Fitting a minibinder to a Bro-N domain-containing protein

A phenylalanine sits on a helix of the target, with a proline beside it and a tryptophan one turn away. Its ring is part of a binding site that also takes in a few strands and a long helix of mixed hydrophobic and charged residues. The target is a Bro-N domain-containing protein from the Terrabacteria group, possibly just one domain of it, and the binder is a 94-residue miniprotein that meets it with three helices.

Target sequence: MRSLWNDDEQKWYFSIIDVVEILTDTDNPRRYWSDLKRKLKKEGFIQLYDFIVQLKMEASDGKKYLTDCANAEVLLRIIQTIPSQKAEPFKRWLAQVGYERLEEIENPELATQRIRETYKMKGYSDDWIEKRMRGIAVRDELTDETKHISELLC

Starting binder: SEELQKELEEAKKALLSLLKAFQEEVDKKKDSPNPDEVDNTIKVFIEYLRLVKANFIKIKNENLSDEELKKAIKEIREDMKLMMIAADILRQIP

The predicted pose of the binder on its target:
Amino acid sequence: MRSLWNDDEQKWYFSIIDVVEILTDTDNPRRYWSDLKRKLKKEGFIQLYDFIVQLKMEASDGKKYLTDCANAEVLLRIIQTIPSQKAEPFKRWLAQVGYERLEEIENPELATQRIRETYKMKGYSDDWIEKRMRGIAVRDELTDETKHISELLC
Amino acid sequence: SEELQKELEEAKKALLSLLKAFQEEVDKKKDSPNPDEVDNTIKVFIEYLRLVKANFIKIKNENLSDEELKKAIKEIREDMKLMMIAADILRQIP
């Protein structure tokens, strides 16, 4: 997968066609992307077009061609529109983050420090403890997987 | 084949480097004001890491043909590239 660093934005840009090739079984990733891009424009996702940039990237023949690229944020939006089982972890990421922000909107008192202290006394500490324990569990899981694969590679 | 074994060793080396770089980013985000975004990004990375691990287990424990080994290495490299996207997402979380 081809990528370029943008110093002005401090962001990586990735080749969209290369991502499509990884995520789908299509034998023509360029055609797939062309069709998807046209569909998104028709459906009113015009803001997405404004964030797709063309960058010169090296192809397999050694020559550089203008290639449609996006940063990680725009890629996450594009990935949502691709029916792909391999993309499911990224799709779940967006769904989970959106759900958690909706929960904060429905319970605005969780955002204020004084009200949070009150709800801690009434049992919200259990929910807070659960969120913290999930974070510890995730980091432990990463450590365990890293250790296991490092031993496997030896 | 000799070329496939060289590609496999390059993939192993790249994976170990990626794991080290990702752990460094995780450590930087220890006190992030966005703990749910951080945790969810780590989960994404782990999911693709498990697919990579499954392919390395297959390579170690099964007598793969050259065609099967070439496919497994290709899948490892593809999943590692998705792990790199997750690592870039993590780096950008405040």

Each variant is compared with the parent sequence, meaning the best design up to that point. All structures and binding effects here are computed, and it would take experiments to confirm them.

Problem: What happens when Y48->F removes a hydroxyl group from the binder's second helix?

Solution: Predicted affinity decreases, and the mutation is dropped. Binder Y48 rests against the target's P89 and F90 while hydrogen bonding to the backbone of target K86. Phenylalanine keeps the ring contacts but cannot make that bond, and binder A86 also loses touch with F90. The hydroxyl probably helps fix the ring in place.

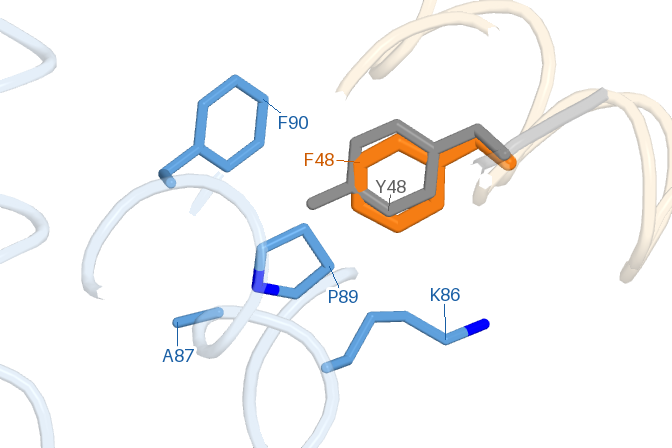
Y48->F beside target K86, P89 and F90, with the old side chain in gray, the new one in orange and target residues in blue. Here and below, any dashes link polar atoms that lie close in one sampled model; the discussion ignores those that don't recur across predictions.

Problem: How does the binder fare with R50->K in the second helix and D88->E in the third?

Solution: The pair is expected to help, and both mutations enter the parent sequence. Binder R50 forms salt bridges with target E141 and E145, whereas lysine keeps the bridge to E141 and simply lies against E145. At binder position 88, glutamate retains aspartate's contacts with target W12 and F14, reaches A72, and adds a hydrogen bond to the W12 backbone. That extra reach is a plausible source of the gain, but the mutations arrive together, so neither can take the credit alone.

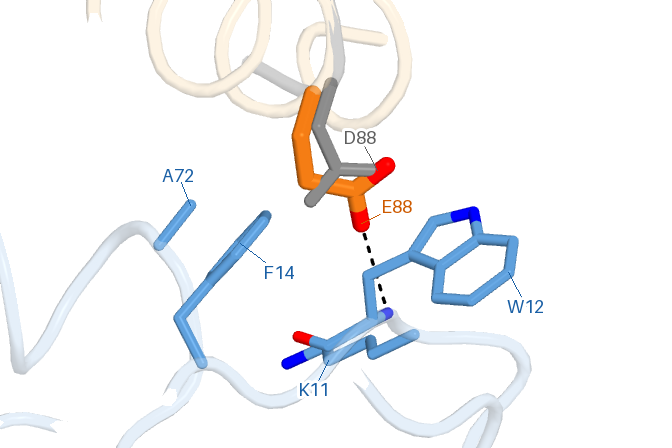
D88->E with target K11, W12, F14 and A72.

Problem: What does K81->V, a short hydrophobic replacement in the third helix, do?

Solution: Predicted affinity is about the same, so the parent sequence keeps its lysine. Either side chain touches target M1 and I22, although binder I85 loses contact with M1 in the variant. The positive charge seems to matter little against these nonpolar neighbors.

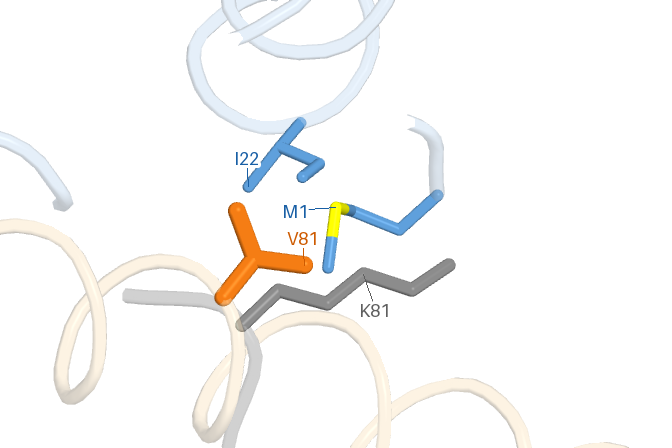
K81->V next to target M1 and I22.

Problem: What follows from A86->G, also in the third helix?

Solution: This mutation is expected to hurt, and alanine stays. Its methyl group leans on target F90, which glycine hardly reaches. The cost may come from that lost packing, from glycine's tendency to loosen a helix, or from both.

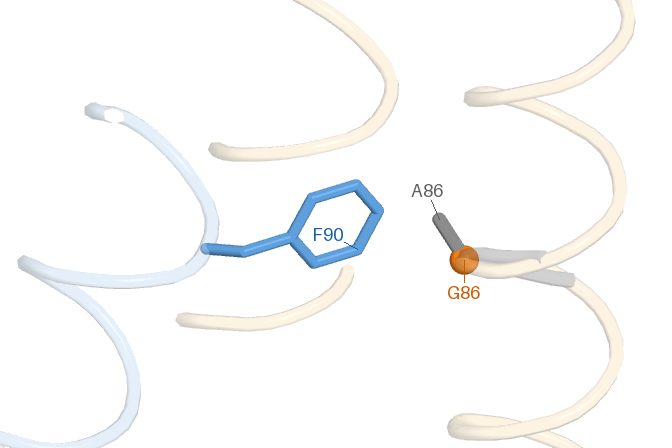
A86->G beside target F90.

Problem: How does Q92->W, near the binder's C terminus, affect the design?

Solution: Predicted affinity decreases sharply, and the variant is set aside. Binder Q92 hydrogen bonds to the backbone of target Q10 and lies along K11. Tryptophan gives up both and sits against target E73 instead. Elsewhere, binder N40 trades its contact with target Q96 for a hydrogen bond to E100, and binder E78 gains a salt bridge to target K86, without making up the loss. A slender polar side chain appears to suit this exposed backbone better than a bulky ring.

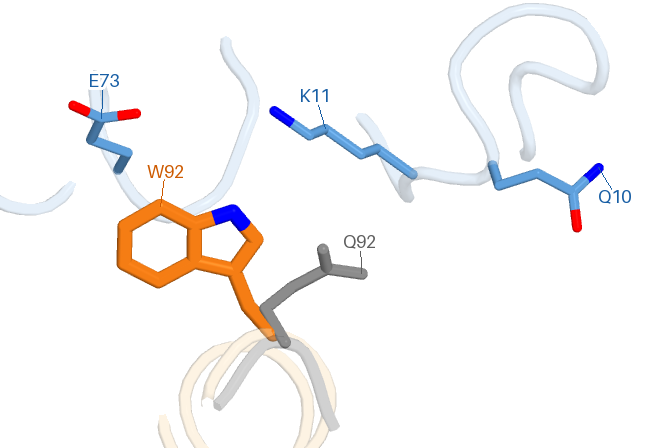
Q92->W with target Q10, K11 and E73.

Problem: What comes of E37->S, early in the second helix?

Solution: There is little change in predicted affinity, and E37 remains. The glutamate forms a salt bridge with target R101 and touches W93 and V97, while serine loses the bridge and only grazes those residues. These contacts apparently contribute little on balance, as is common for salt bridges that compete with water.

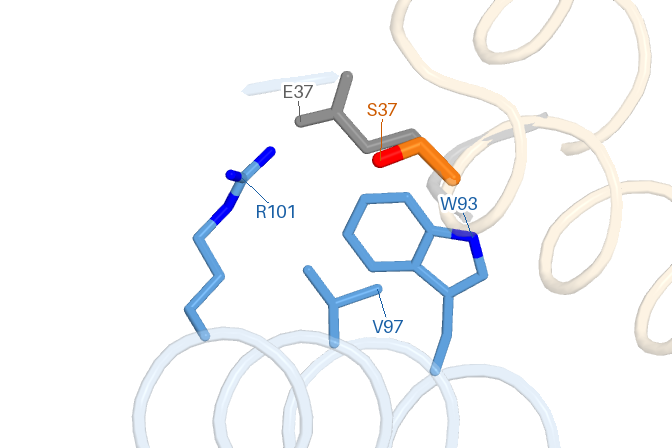
E37->S near target W93, V97 and R101.

Problem: What is the effect of E88->V in the third helix?

Solution: Predicted affinity decreases, so glutamate is retained. Valine still meets target W12 and F14, but it misses A72 and cannot hydrogen bond to the W12 backbone. Binder R91 also lets go of target W5 and the Q10 backbone. Farther off, binder N40 loses target Q96 and binder E78 gains a salt bridge to target K86. Despite its aromatic neighbors, position 88 seems to need more than hydrophobic contact.

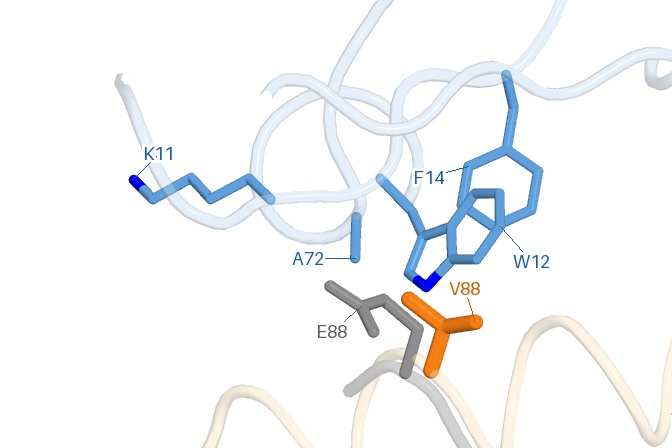
E88->V among target K11, W12, F14 and A72.

Problem: N40->Q lengthens an amide side chain in the second helix. With what result?

Solution: Predicted affinity increases, and Q40 joins the parent sequence. Both asparagine and glutamine lie against target W93, Q96 and V97, and the only other change is that binder A86 no longer touches target F90. The added methylene might fit the surface more snugly, but the contacts do not explain the gain.

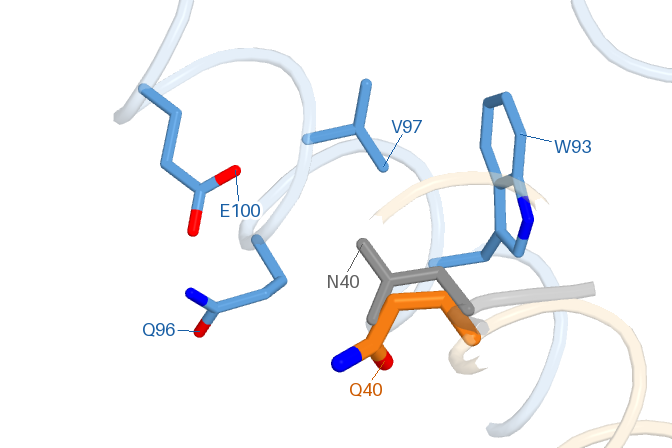
N40->Q with target W93, Q96, V97 and E100.

Problem: What happens when the third helix receives both L82->W and I89->W?

Solution: The combination is expected to hurt badly, and neither mutation is kept. In the parent sequence, binder L82 nestles among target I22, L23, K86 and F90, while binder I89 meets target L76, F90 and W93. The variant cannot be placed reliably on the target, so its contacts are unknown. The large rings probably overfill a closely packed region, though either one could be responsible.

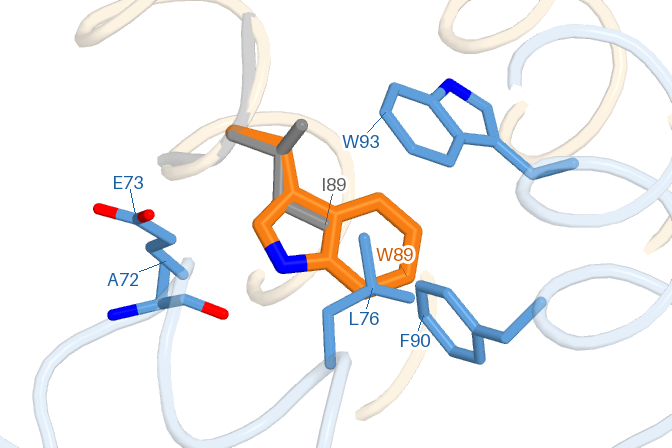
I89->W, with the variant overlaid on the parent's pose, near target A72, E73, L76, F90 and W93.

Problem: How does L49->I, a swap between isomers in the second helix, turn out?

Solution: Predicted affinity goes down, and leucine stays. Both residues contact target E145 and I149, so the visible differences lie elsewhere. Binder E47 loses its salt bridge to target R92, and binder K60 leaves target L152. Meanwhile, binder V52, E78 and A86 gain contacts with target I149, K86 and F90, respectively. Isoleucine branches closer to the backbone and may shift how the helix sits, but these mixed changes offer no clear cause.

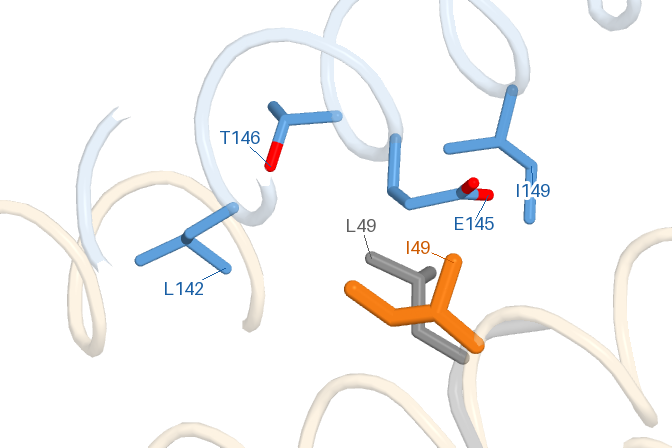
L49->I facing target L142, E145, T146 and I149.

Problem: What does Y48->F do now that the parent sequence carries Q40, K50 and E88?

Solution: It is again expected to hurt, and tyrosine is retained. The ring still meets target P89 and F90, and the hydrogen bond to the K86 backbone again disappears. No other contact changes this time, which strengthens the case that the hydroxyl itself matters.

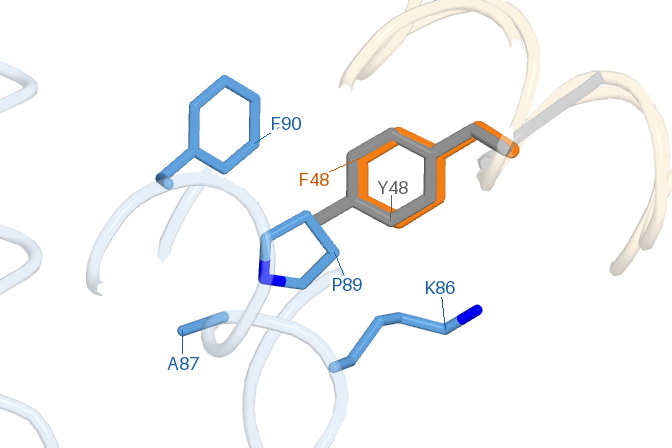
Y48->F with target K86, A87, P89 and F90.

Problem: What if K81->F puts an aromatic ring in the third helix?

Solution: Predicted affinity increases, and F81 is carried forward. Phenylalanine keeps lysine's contacts with target M1 and I22 and extends to R2 and F14. Binder E78 picks up a contact with M1 as binder I85 loses its own. Since valine at position 81 makes little difference, the benefit probably comes from the ring's reach and broad face more than from removing the charge.

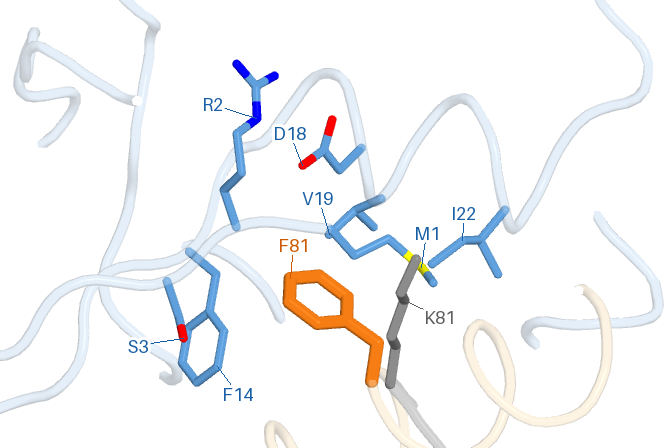
K81->F with target M1, R2, F14 and I22 among its neighbors.

Problem: How does the second helix respond to K53->R?

Solution: Predicted affinity holds roughly steady, so K53 stays. Arginine reproduces lysine's salt bridge to target E145, its hydrogen bond to H148, and its packing against H148 and I149. Nearby, target I149 gains contact with binder F56 and loses it with binder L49. Either long, positive side chain seems able to do this job.

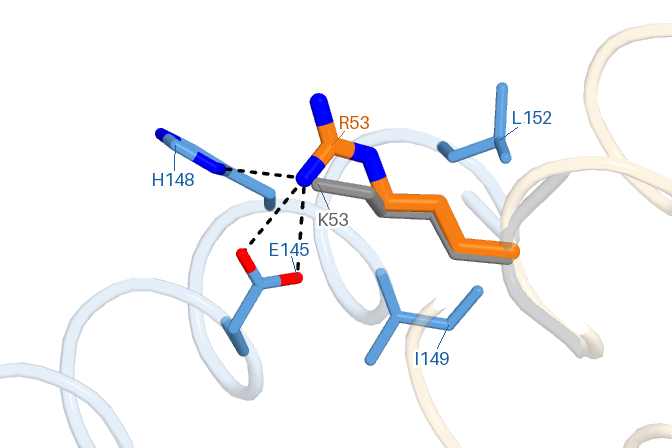
K53->R beside target E145, H148, I149 and L152.

Problem: What does the charge reversal E88->K do in the third helix?

Solution: It brings a large decrease in predicted affinity and is discarded. Lysine still touches target W12 and F14 and finds a hydrogen bond to S3, but it loses A72 and the bond to the W12 backbone. Binder R91 comes away from target W5 and Q10, and binder Q92 from target K11. Valine loses the same backbone bond at a smaller cost, so a positive charge may be an added liability near target K11 and binder R91.

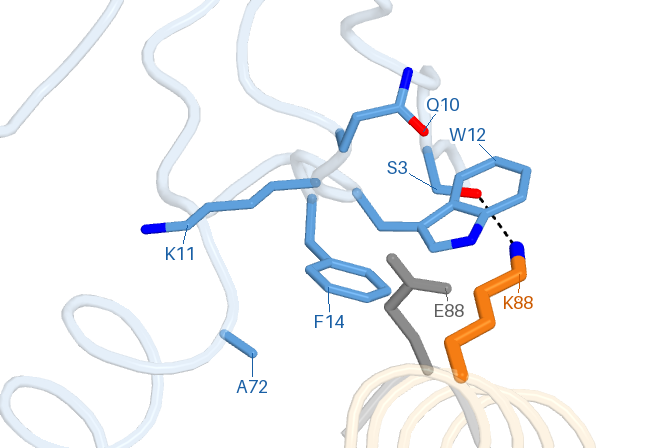
E88->K with target S3, Q10, K11, W12, F14 and A72.

Problem: What results from shortening two second-helix side chains, with Y48->S and I57->V?

Solution: Predicted affinity falls steeply, and the parent sequence stands. Serine makes no lasting contact with the target, forfeiting tyrosine's packing against P89 and F90 and its bond to the K86 backbone. Valine at binder position 57 still touches target L152, as isoleucine does. The missing tyrosine is the likelier cause, although this variant does not separate the two mutations.

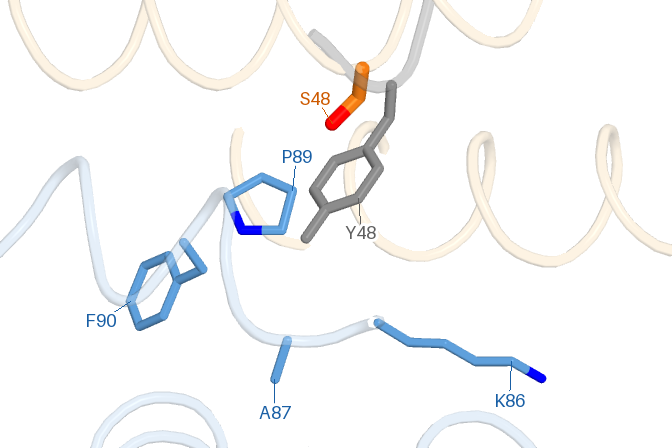
Y48->S near target K86, A87, P89 and F90.

Problem: What happens with I57->M, an unbranched replacement in the second helix?

Solution: The mutation is expected to be about neutral, and it is not adopted. Methionine rests against target L152 just as isoleucine does, suggesting that this end of the interface accepts more than one hydrophobic shape.

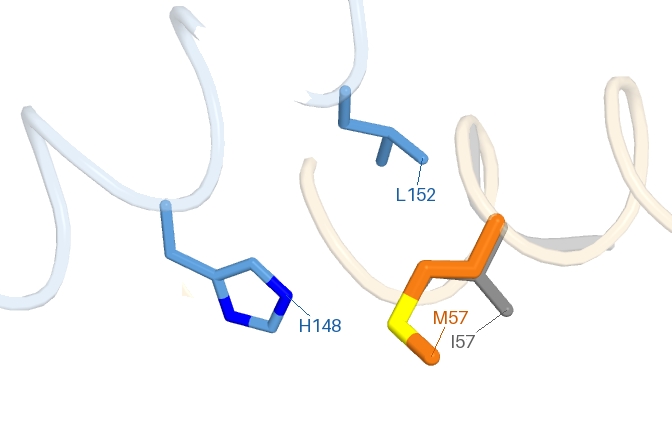
I57->M beside target H148 and L152.

The best design overall carries N40->Q, R50->K, K81->F and D88->E. Its predicted affinity is far higher than that of the starting binder, and its interface is modelled with confidence.

Final binder: SEELQKELEEAKKALLSLLKAFQEEVDKKKDSPNPDEVDQTIKVFIEYLKLVKANFIKIKNENLSDEELKKAIKEIREDMFLMMIAAEILRQIP

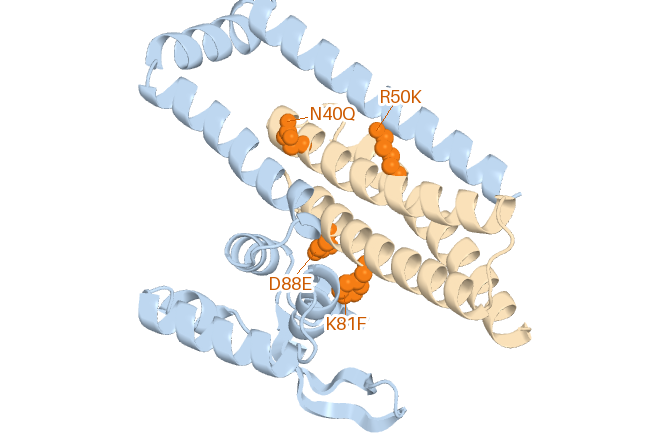
The final complex, with the target in pale blue, the binder in pale orange and the side chains that differ from the start as orange spheres.

So what does this target want from a binder? Around target F90, the predictions favor aliphatic side chains at binder positions 44, 82, 85 and 89, together with a tyrosine at 48 that supplies both a ring and a hydrogen bond to the target backbone. They favor glutamine at binder position 40, against target W93, and phenylalanine at 81, spanning target M1, F14 and I22. Along the target's strands, they favor glutamate at binder position 88, where it reaches the W12 backbone, and glutamine over tryptophan at 92.

On the target's long helix, the modelled interface places hydrophobic binder residues such as F22, I46 and L49 against target L142 and I149, while positive side chains at binder positions 50 and 53 pair with target E141 and E145. Binder positions 37, 53 and 57 show some latitude. The predictions argue against trimming Y48, against isoleucine at 49 or glycine at 86, against valine and especially lysine at 88, and against placing tryptophans at both 82 and 89.